# Reshaping an antibody Fv against a DUF835 protein

Our target was the DUF835 domain-containing protein from unclassified Theionarchaea: MISDIMVTTLLKRGFKFMPFAVQKKNELEAGTAYIVKEEKPYECYKAFLELSSQRSGLIITRIHPHRVKKRFGISSKILWLSTVETKNTIEPTQLSKLAFIISHFVKDNKGSTILLDGLEYLILQNDFETVLKFVYSVADYISLHNAILLLPLSPKILSNAQIKMLERELEPY

The starting Fv, with VH and VL each numbered sequentially, was: VH: QVQLQQSGAELVRPGTSVKVSCKASGYDFSKGFMEWIKQRPGQGLEWIGVIDPRDGETNYNEKFRVKATLTADKSSSTAYMQLSSLTSDDSAVYFCARSAFKYWGQGTLVTVSA VL: DIVMTQAAPSVPVTPGESVSISCRSSKSLQRFNTLDKLFWFLQRPGQSPQVLIYRAIVRASGVPDRFSGSGSGTAFTLRISRVEAEDVGVYYCMQSVQEPYTFGSGTRLEIK

Backbone model:
Amino acid sequence: MISDIMVTTLLKRGFKFMPFAVQKKNELEAGTAYIVKEEKPYECYKAFLELSSQRSGLIITRIHPHRVKKRFGISSKILWLSTVETKNTIEPTQLSKLAFIISHFVKDNKGSTILLDGLEYLILQNDFETVLKFVYSVADYISLHNAILLLPLSPKILSNAQIKMLERELEPY
Amino acid sequence: QVQLQQSGAELVRPGTSVKVSCKASGYDFSKGFMEWIKQRPGQGLEWIGVIDPRDGETNYNEKFRVKATLTADKSSSTAYMQLSSLTSDDSAVYFCARSAFKYWGQGTLVTVSA
Amino acid sequence: DIVMTQAAPSVPVTPGESVSISCRSSKSLQRFNTLDKLFWFLQRPGQSPQVLIYRAIVRASGVPDRFSGSGSGTAFTLRISRVEAEDVGVYYCMQSVQEPYTFGSGTRLEIK
């Protein structure tokens, strides 16, 4: 009943086996990219925090890094999706550079967790077909390095057909 | 612990219809696509089609477009495949599958016999 | 429709030895310069198919490392090293790059 990933994560954090408490809907499989349909990415950040307690993590987000650290207590590496030029910023049109950074991270940190928050912004700044290709490429690297991708998406931003195209290649959370 | 439990074997007459069920548990049924696959005894595998349980939208292999009708009932977490105008060529084991074919039902044998 | 060809209907093997099973597609299974959309399944006698390899080269969870996938484009190989009795069954390739998804005809692994 309880997924191996969730039980392993909780046990590695020093928690004793607690059957009822670990029956959360965070039964995530390594090597899998997940689409998380929600209006705001709260479930996604919660899942990331739980997973990153036992593994390396990378967040790509529109939320300013200081606010992410303050709100969630996250110590993981954060890339800020923005046109503001800082050392931890990546511009939303630099999809090839973003793909390279993600692939390098998961290769160097086997079994890591990636949270890619801001798919809607990437689509706005590029187009759906370009971002779809990018997401498929990232999903390949996730599977190759046994990582986990969490990809929050507001279902109101895309057409039903666009969402189904993503869902054919990504696992629903 | 995703599970797909299919209905039992069917022995049916030519020209009739049969409905095979596939009950899902261990995940949110409405959040995954359900695939259907045919296997004749000693033969290879054929993809019949796919259904989105959320809205009932389907896509069929043209070979099965008039033979098979896929439906889903979210309230019971069950997908269905109806085969119509049965002939001996429809005698096969039928599987449901999900999550990029990682989870398969146990198969339902359909035998069409006069 | 994409035609998937497994030229060998059966392959005999001695336990402990290695075997390769081939699969060819009538079109490239690569979309957007990504990993090929090819599956390898094993169907043991009396059982449902189980996925061994997906994306042509990625082993599914719980599959022993003696199974490996290789190839790209239109030609693919499943290699099984140190064959065991439990490996008996029919091996199928399948493409998922476009609908309808299509399977190879299968290759039966038989232990001598």

Every structure and effect on binding here came from a prediction model, not from a laboratory experiment.

## The VH loops and their VL neighbours

We began with VH p.Ala100Lys, in CDR-H3. Think of it as a predicted upgrade to binding. Alanine had made no lasting contact. Lysine formed a salt bridge with target Glu171, hydrogen-bonded to the backbone of Glu167 and Leu170, and lay along Arg168 and Glu169. The pose shifted and VH Ser99 lost its hydrogen bond, but placing a positive charge among those oxygens probably outweighed that. This design became the incumbent, the best so far and the base for further replacements.

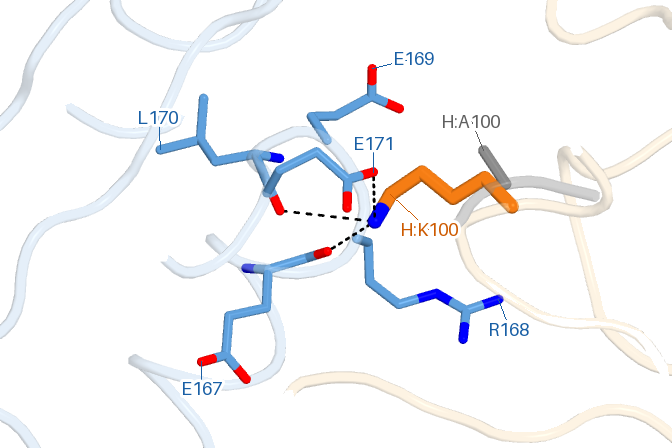
VH p.Ala100Lys, with the old side chain gray, the new one orange, and target Glu167 through Glu171 blue. These views use one predicted model apiece and draw its polar contacts as dashes; the text follows the consensus of the predictions, so the two can differ.

Following VL p.Tyr54Ser and p.Tyr101Asp, the target was predicted to be bound far worse than by the incumbent. Framework Tyr54 had rested on target Ser143, and CDR-L3 Tyr101 had hydrogen-bonded to target Arg168. Both shorter side chains lost contact, presumably for lack of reach, though neither could be blamed alone.

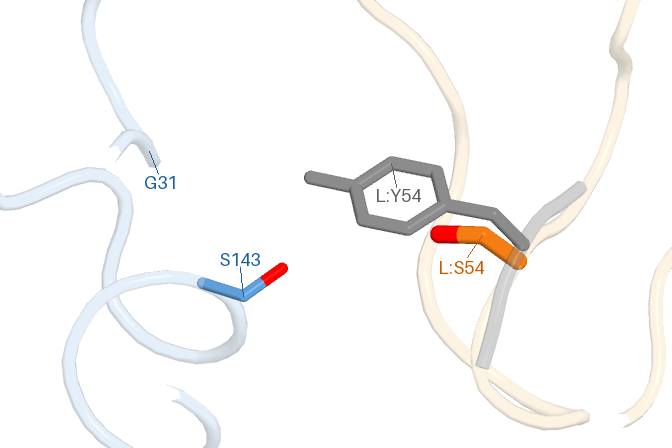
VL p.Tyr54Ser, with target Gly31 and Ser143.

Once VH p.Arg54Lys and p.Ser99Gly were made, the modelled interaction was roughly preserved. In CDR-H2, lysine gave up arginine's salt bridge to target Glu167 and sat near the like charges of target Lys37 and Lys164. In CDR-H3, glycine only grazed target Glu171, as serine had. That bridge seemed dispensable in this pairing, but the incumbent stayed.

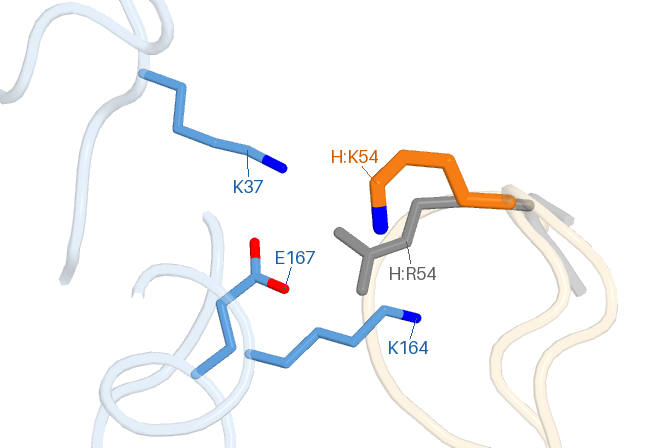
VH p.Arg54Lys, with target Lys37, Lys164 and Glu167.

## CDR-L1 and the target helix around Tyr136

Next came VL p.Phe32Ile, which amounted to a predicted downgrade. Phenylalanine had covered Leu132, Lys133 and Tyr136 on a target helix. Isoleucine held none of them, and the pose moved. Being hydrophobic was apparently not enough without the ring's reach and flat face.

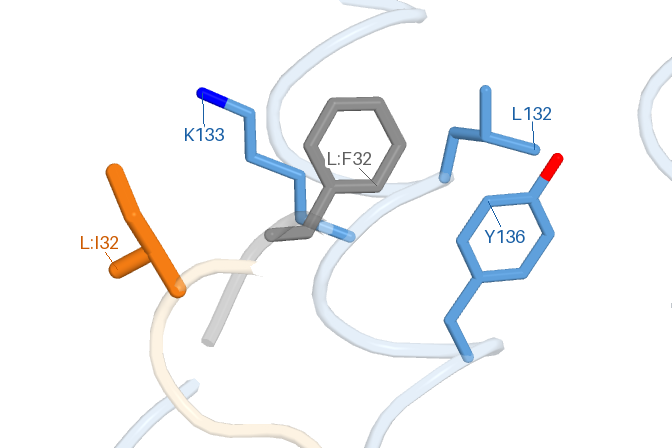
VL p.Phe32Ile, with target Leu132, Lys133 and Tyr136.

Following VH p.Asp55Ile and VL p.Thr34Asp, computed binding fell far below the incumbent's. VH Asp55 had paired with target Lys164, and VL Thr34 had leaned on target Tyr136. The new complex could not be placed reliably, so its contacts were unknown. Removing a salt bridge could have hurt, as could adding an acid near target Asp140.

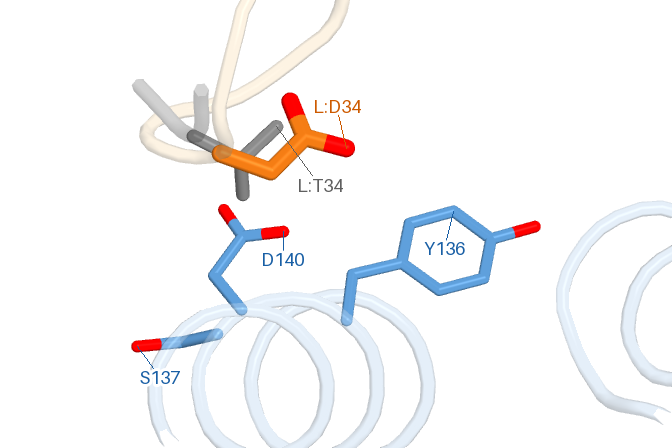
VL p.Thr34Asp, with target Tyr136, Ser137 and Asp140.

## Around target Asp140 and Glu169

Once VL p.Lys37Arg was made, the predicted interaction was strengthened. Lysine at this CDR-L1 position had paired with target Glu169, whereas arginine also engaged Asp140. Nearby, VL Arg31 gained a hydrogen bond to target Tyr136. The broad guanidinium group plausibly fitted between the acids better than lysine's compact tip. This design became the incumbent.

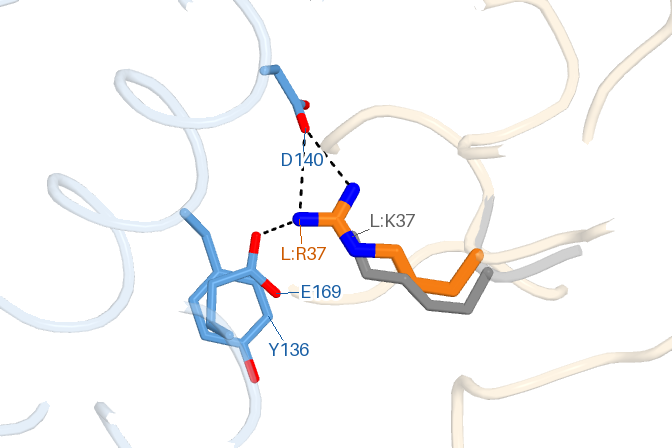
VL p.Lys37Arg, with target Tyr136, Asp140 and Glu169.

At the same position, VL p.Arg37His was a large predicted downgrade. Arginine's salt bridges to target Asp140 and Glu169 gave way to a hydrogen bond with Asp140. Histidine, shorter and mostly uncharged, was probably a poor partner for these acids, even with VL Arg31 turning to Glu169.

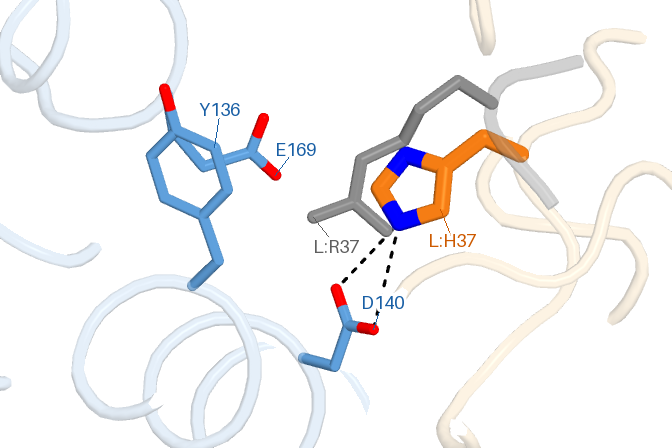
VL p.Arg37His, with target Tyr136, Asp140 and Glu169.

Following VH p.Arg54Lys together with VL p.Arg37His, the target was expected to be bound worse than by the incumbent. In a shifted pose, the lysine lacked the bridge to target Glu167, and the histidine only brushed Asp140 and Glu169. Lost charge pairing was again the likely cost, but the contacts did not clearly explain why the drop was milder than with histidine alone.

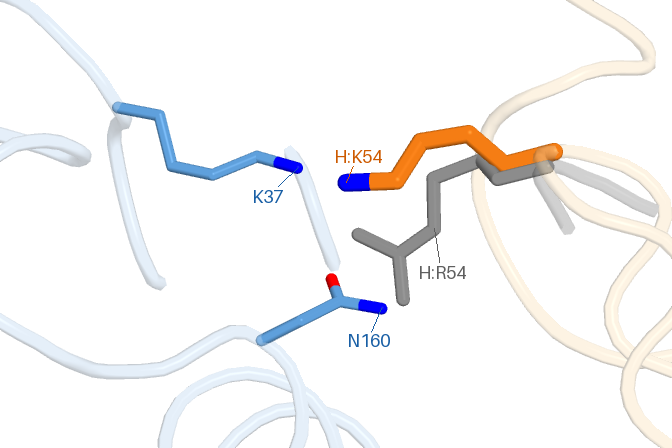
VH p.Arg54Lys, with the old binder laid onto the new pose, and target Lys37 and Asn160.

Once VL p.Leu35Ala was made, the modelled interaction was undermined. This CDR-L1 residue still touched target Asp140 and kept its backbone hydrogen bond there, but it no longer reached target Leu144. That pointed to the hydrophobic contact between the leucines as worth keeping.

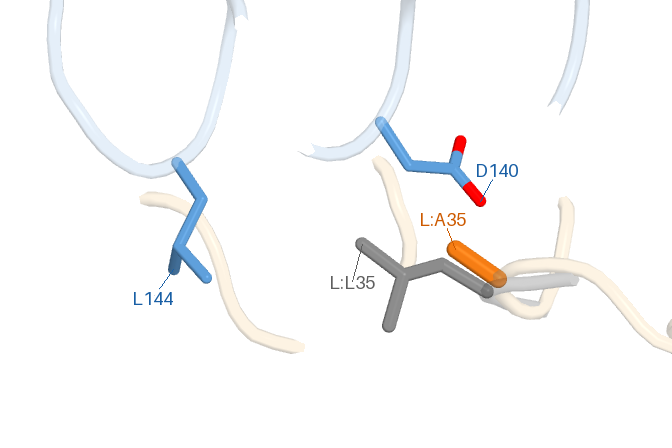
VL p.Leu35Ala, with target Asp140 and Leu144.

Then came VL p.Arg55Gly, in CDR-L2. Think of it as a computed downgrade. Arginine had lain against target Ala139 and bridged Asp140 and Glu169, and glycine kept none of this. The acidic patch seemed to favor a positive side chain here even with VL Arg37 in place.

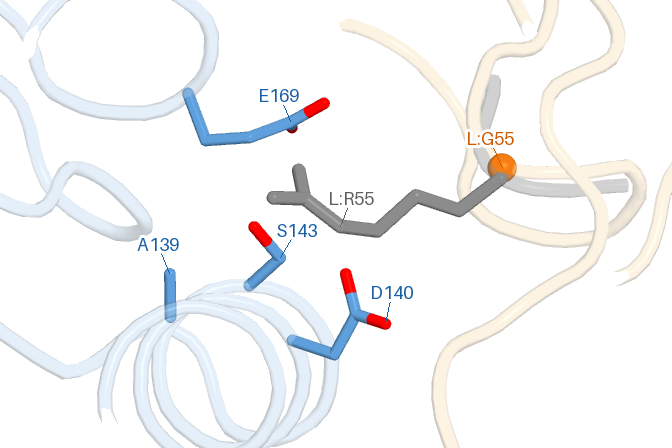
VL p.Arg55Gly, with target Ala139, Asp140, Ser143 and Glu169.

## CDR-H3 and the flanks of the site

Following VH p.Lys100Trp, the target was predicted to be held far less well than by the incumbent. Tryptophan still lay against target Arg168 and Glu169, but lost the Glu171 salt bridge and the hydrogen bonds to the Glu167 and Leu170 backbone. Lysine's value therefore appeared to lie in its charged tip, for which bulk was no substitute.

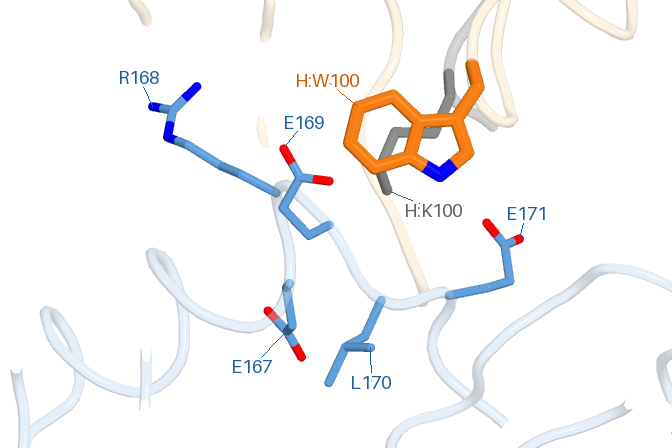
VH p.Lys100Trp, with target Glu167 through Glu171.

Once VL p.Leu35His and p.Val58Thr were made, the computed interaction was severely undermined. Histidine kept the contacts with target Asp140 but let go of Leu144, as did VL Ile57. In CDR-L2, threonine touched target Ser143 just as valine had. Uncovering Leu144 echoed the alanine result, although a cost from threonine could not be excluded.

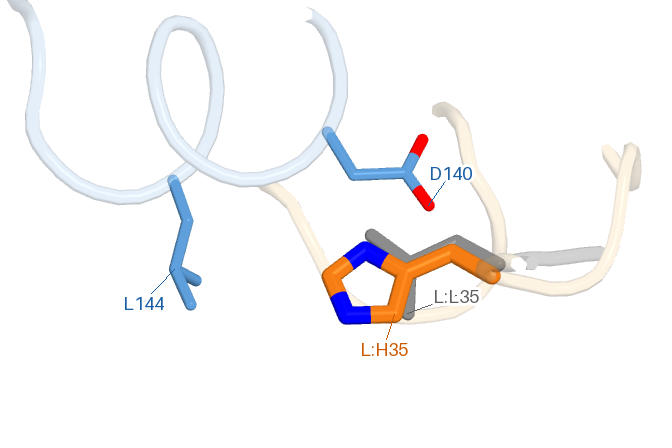
VL p.Leu35His, with target Asp140 and Leu144.

The pairing of VH p.Lys31Arg and VL p.Arg31Pro was a predicted upgrade. In CDR-H1, arginine stayed against target Tyr173 without lysine's hydrogen bond to its backbone. In CDR-L1, proline stayed against target Tyr136, also giving up a hydrogen bond. Those losses did not explain the gain. The pose shifted, and proline may have stiffened its loop, but neither replacement was tested alone. Both entered the new incumbent.

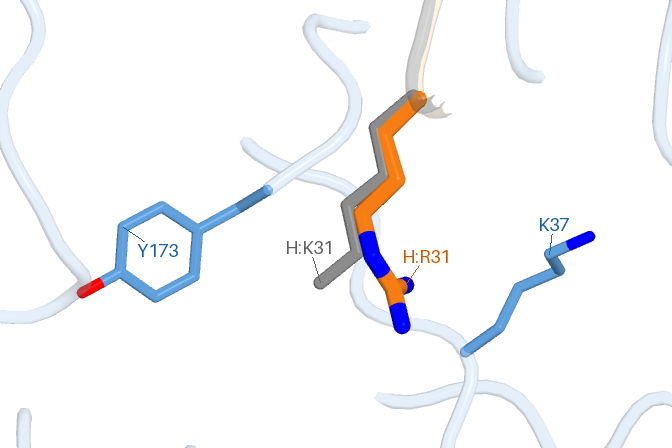
VH p.Lys31Arg, with the old binder laid onto the new pose, and target Lys37 and Tyr173.

## The VL side of the interface

Following VL p.Leu35Asn and p.Tyr54Met, predicted binding was weaker than the incumbent's. The pose moved, and asparagine held target Asp140 but missed Leu144, like alanine and histidine before it. Methionine lost tyrosine's contact with target Ser143 and its hydrogen bond to the target's Gly31 backbone. Either replacement could have been responsible.

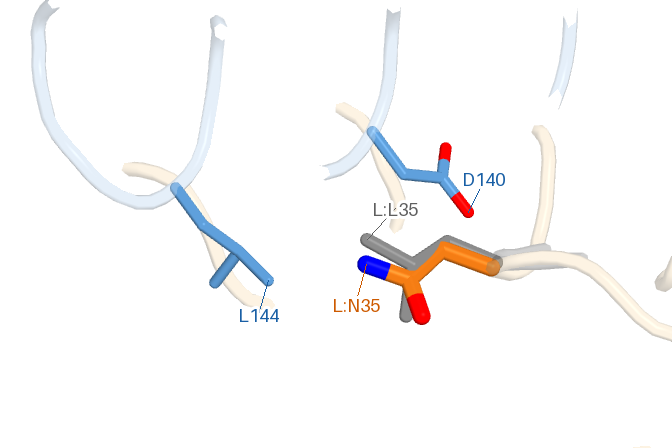
VL p.Leu35Asn, with target Asp140 and Leu144.

Once VL p.Arg37Lys restored the starting residue, the modelled interaction was greatly undermined. Lysine now bridged both target Asp140 and Glu169, so charge pairing alone could not account for arginine's advantage. It lacked arginine's contact with target Tyr136, however, and the pose shifted: VH Phe33 left target Lys164 and Arg168, and VH Glu35 lost its bridge to Arg168. Arginine's shape may have helped seat the whole Fv.

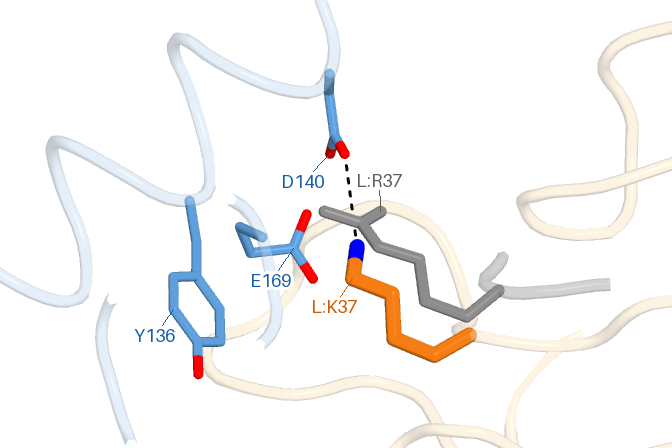
VL p.Arg37Lys, with target Tyr136, Asp140 and Glu169.

Think of VL p.Ser61Tyr, in CDR-L2, as neutral for predicted binding. Neither serine nor tyrosine made lasting contact with the target, which probably explained the tolerance. VH Tyr27 gained a hydrogen bond to target Glu171 without evident benefit, and the incumbent stayed.

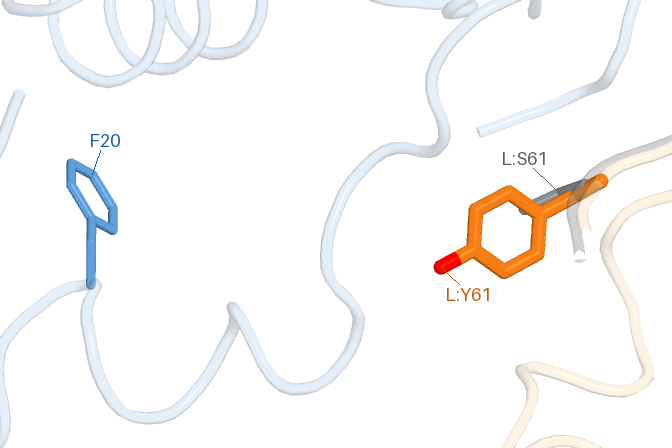
VL p.Ser61Tyr, with target Phe20.

## The interface as a whole

The best design carried VH p.Lys31Arg and p.Ala100Lys with VL p.Arg31Pro and p.Lys37Arg. It was predicted to bind far better than the start, through a confidently modelled interface.

Its sequence was: VH: QVQLQQSGAELVRPGTSVKVSCKASGYDFSRGFMEWIKQRPGQGLEWIGVIDPRDGETNYNEKFRVKATLTADKSSSTAYMQLSSLTSDDSAVYFCARSKFKYWGQGTLVTVSA VL: DIVMTQAAPSVPVTPGESVSISCRSSKSLQPFNTLDRLFWFLQRPGQSPQVLIYRAIVRASGVPDRFSGSGSGTAFTLRISRVEAEDVGVYYCMQSVQEPYTFGSGTRLEIK

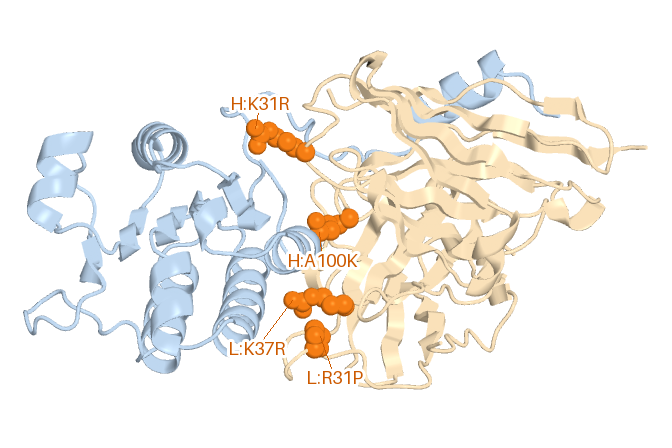
The final complex, with the target pale blue, the binder pale orange, and side chains differing from the start as orange spheres.

So what did this target want? Above all, the predictions favored long, positive side chains facing its acids: lysine at VH 100 for target Glu171 and the nearby backbone, and arginines at VL 37 and 55 for target Asp140 and Glu169. Along the target helix, they favored the aromatic VL Phe32 by Tyr136 and the hydrophobic VL Leu35 on Leu144.

The case for VL Tyr54, Tyr101, Thr34 and Pro31, and for VH Arg31 and Asp55, rested on paired replacements only. The best model also met target Lys164 and Arg168 with acidic side chains and VH Phe33, an arrangement that went largely untested.

The predictions argued against shortening the side chains that carried the interface, trading their charge for bulk, or putting polar residues opposite target Leu144. At VL 37, they disfavored even lysine in place of arginine, so matching the charge was only part of the fit.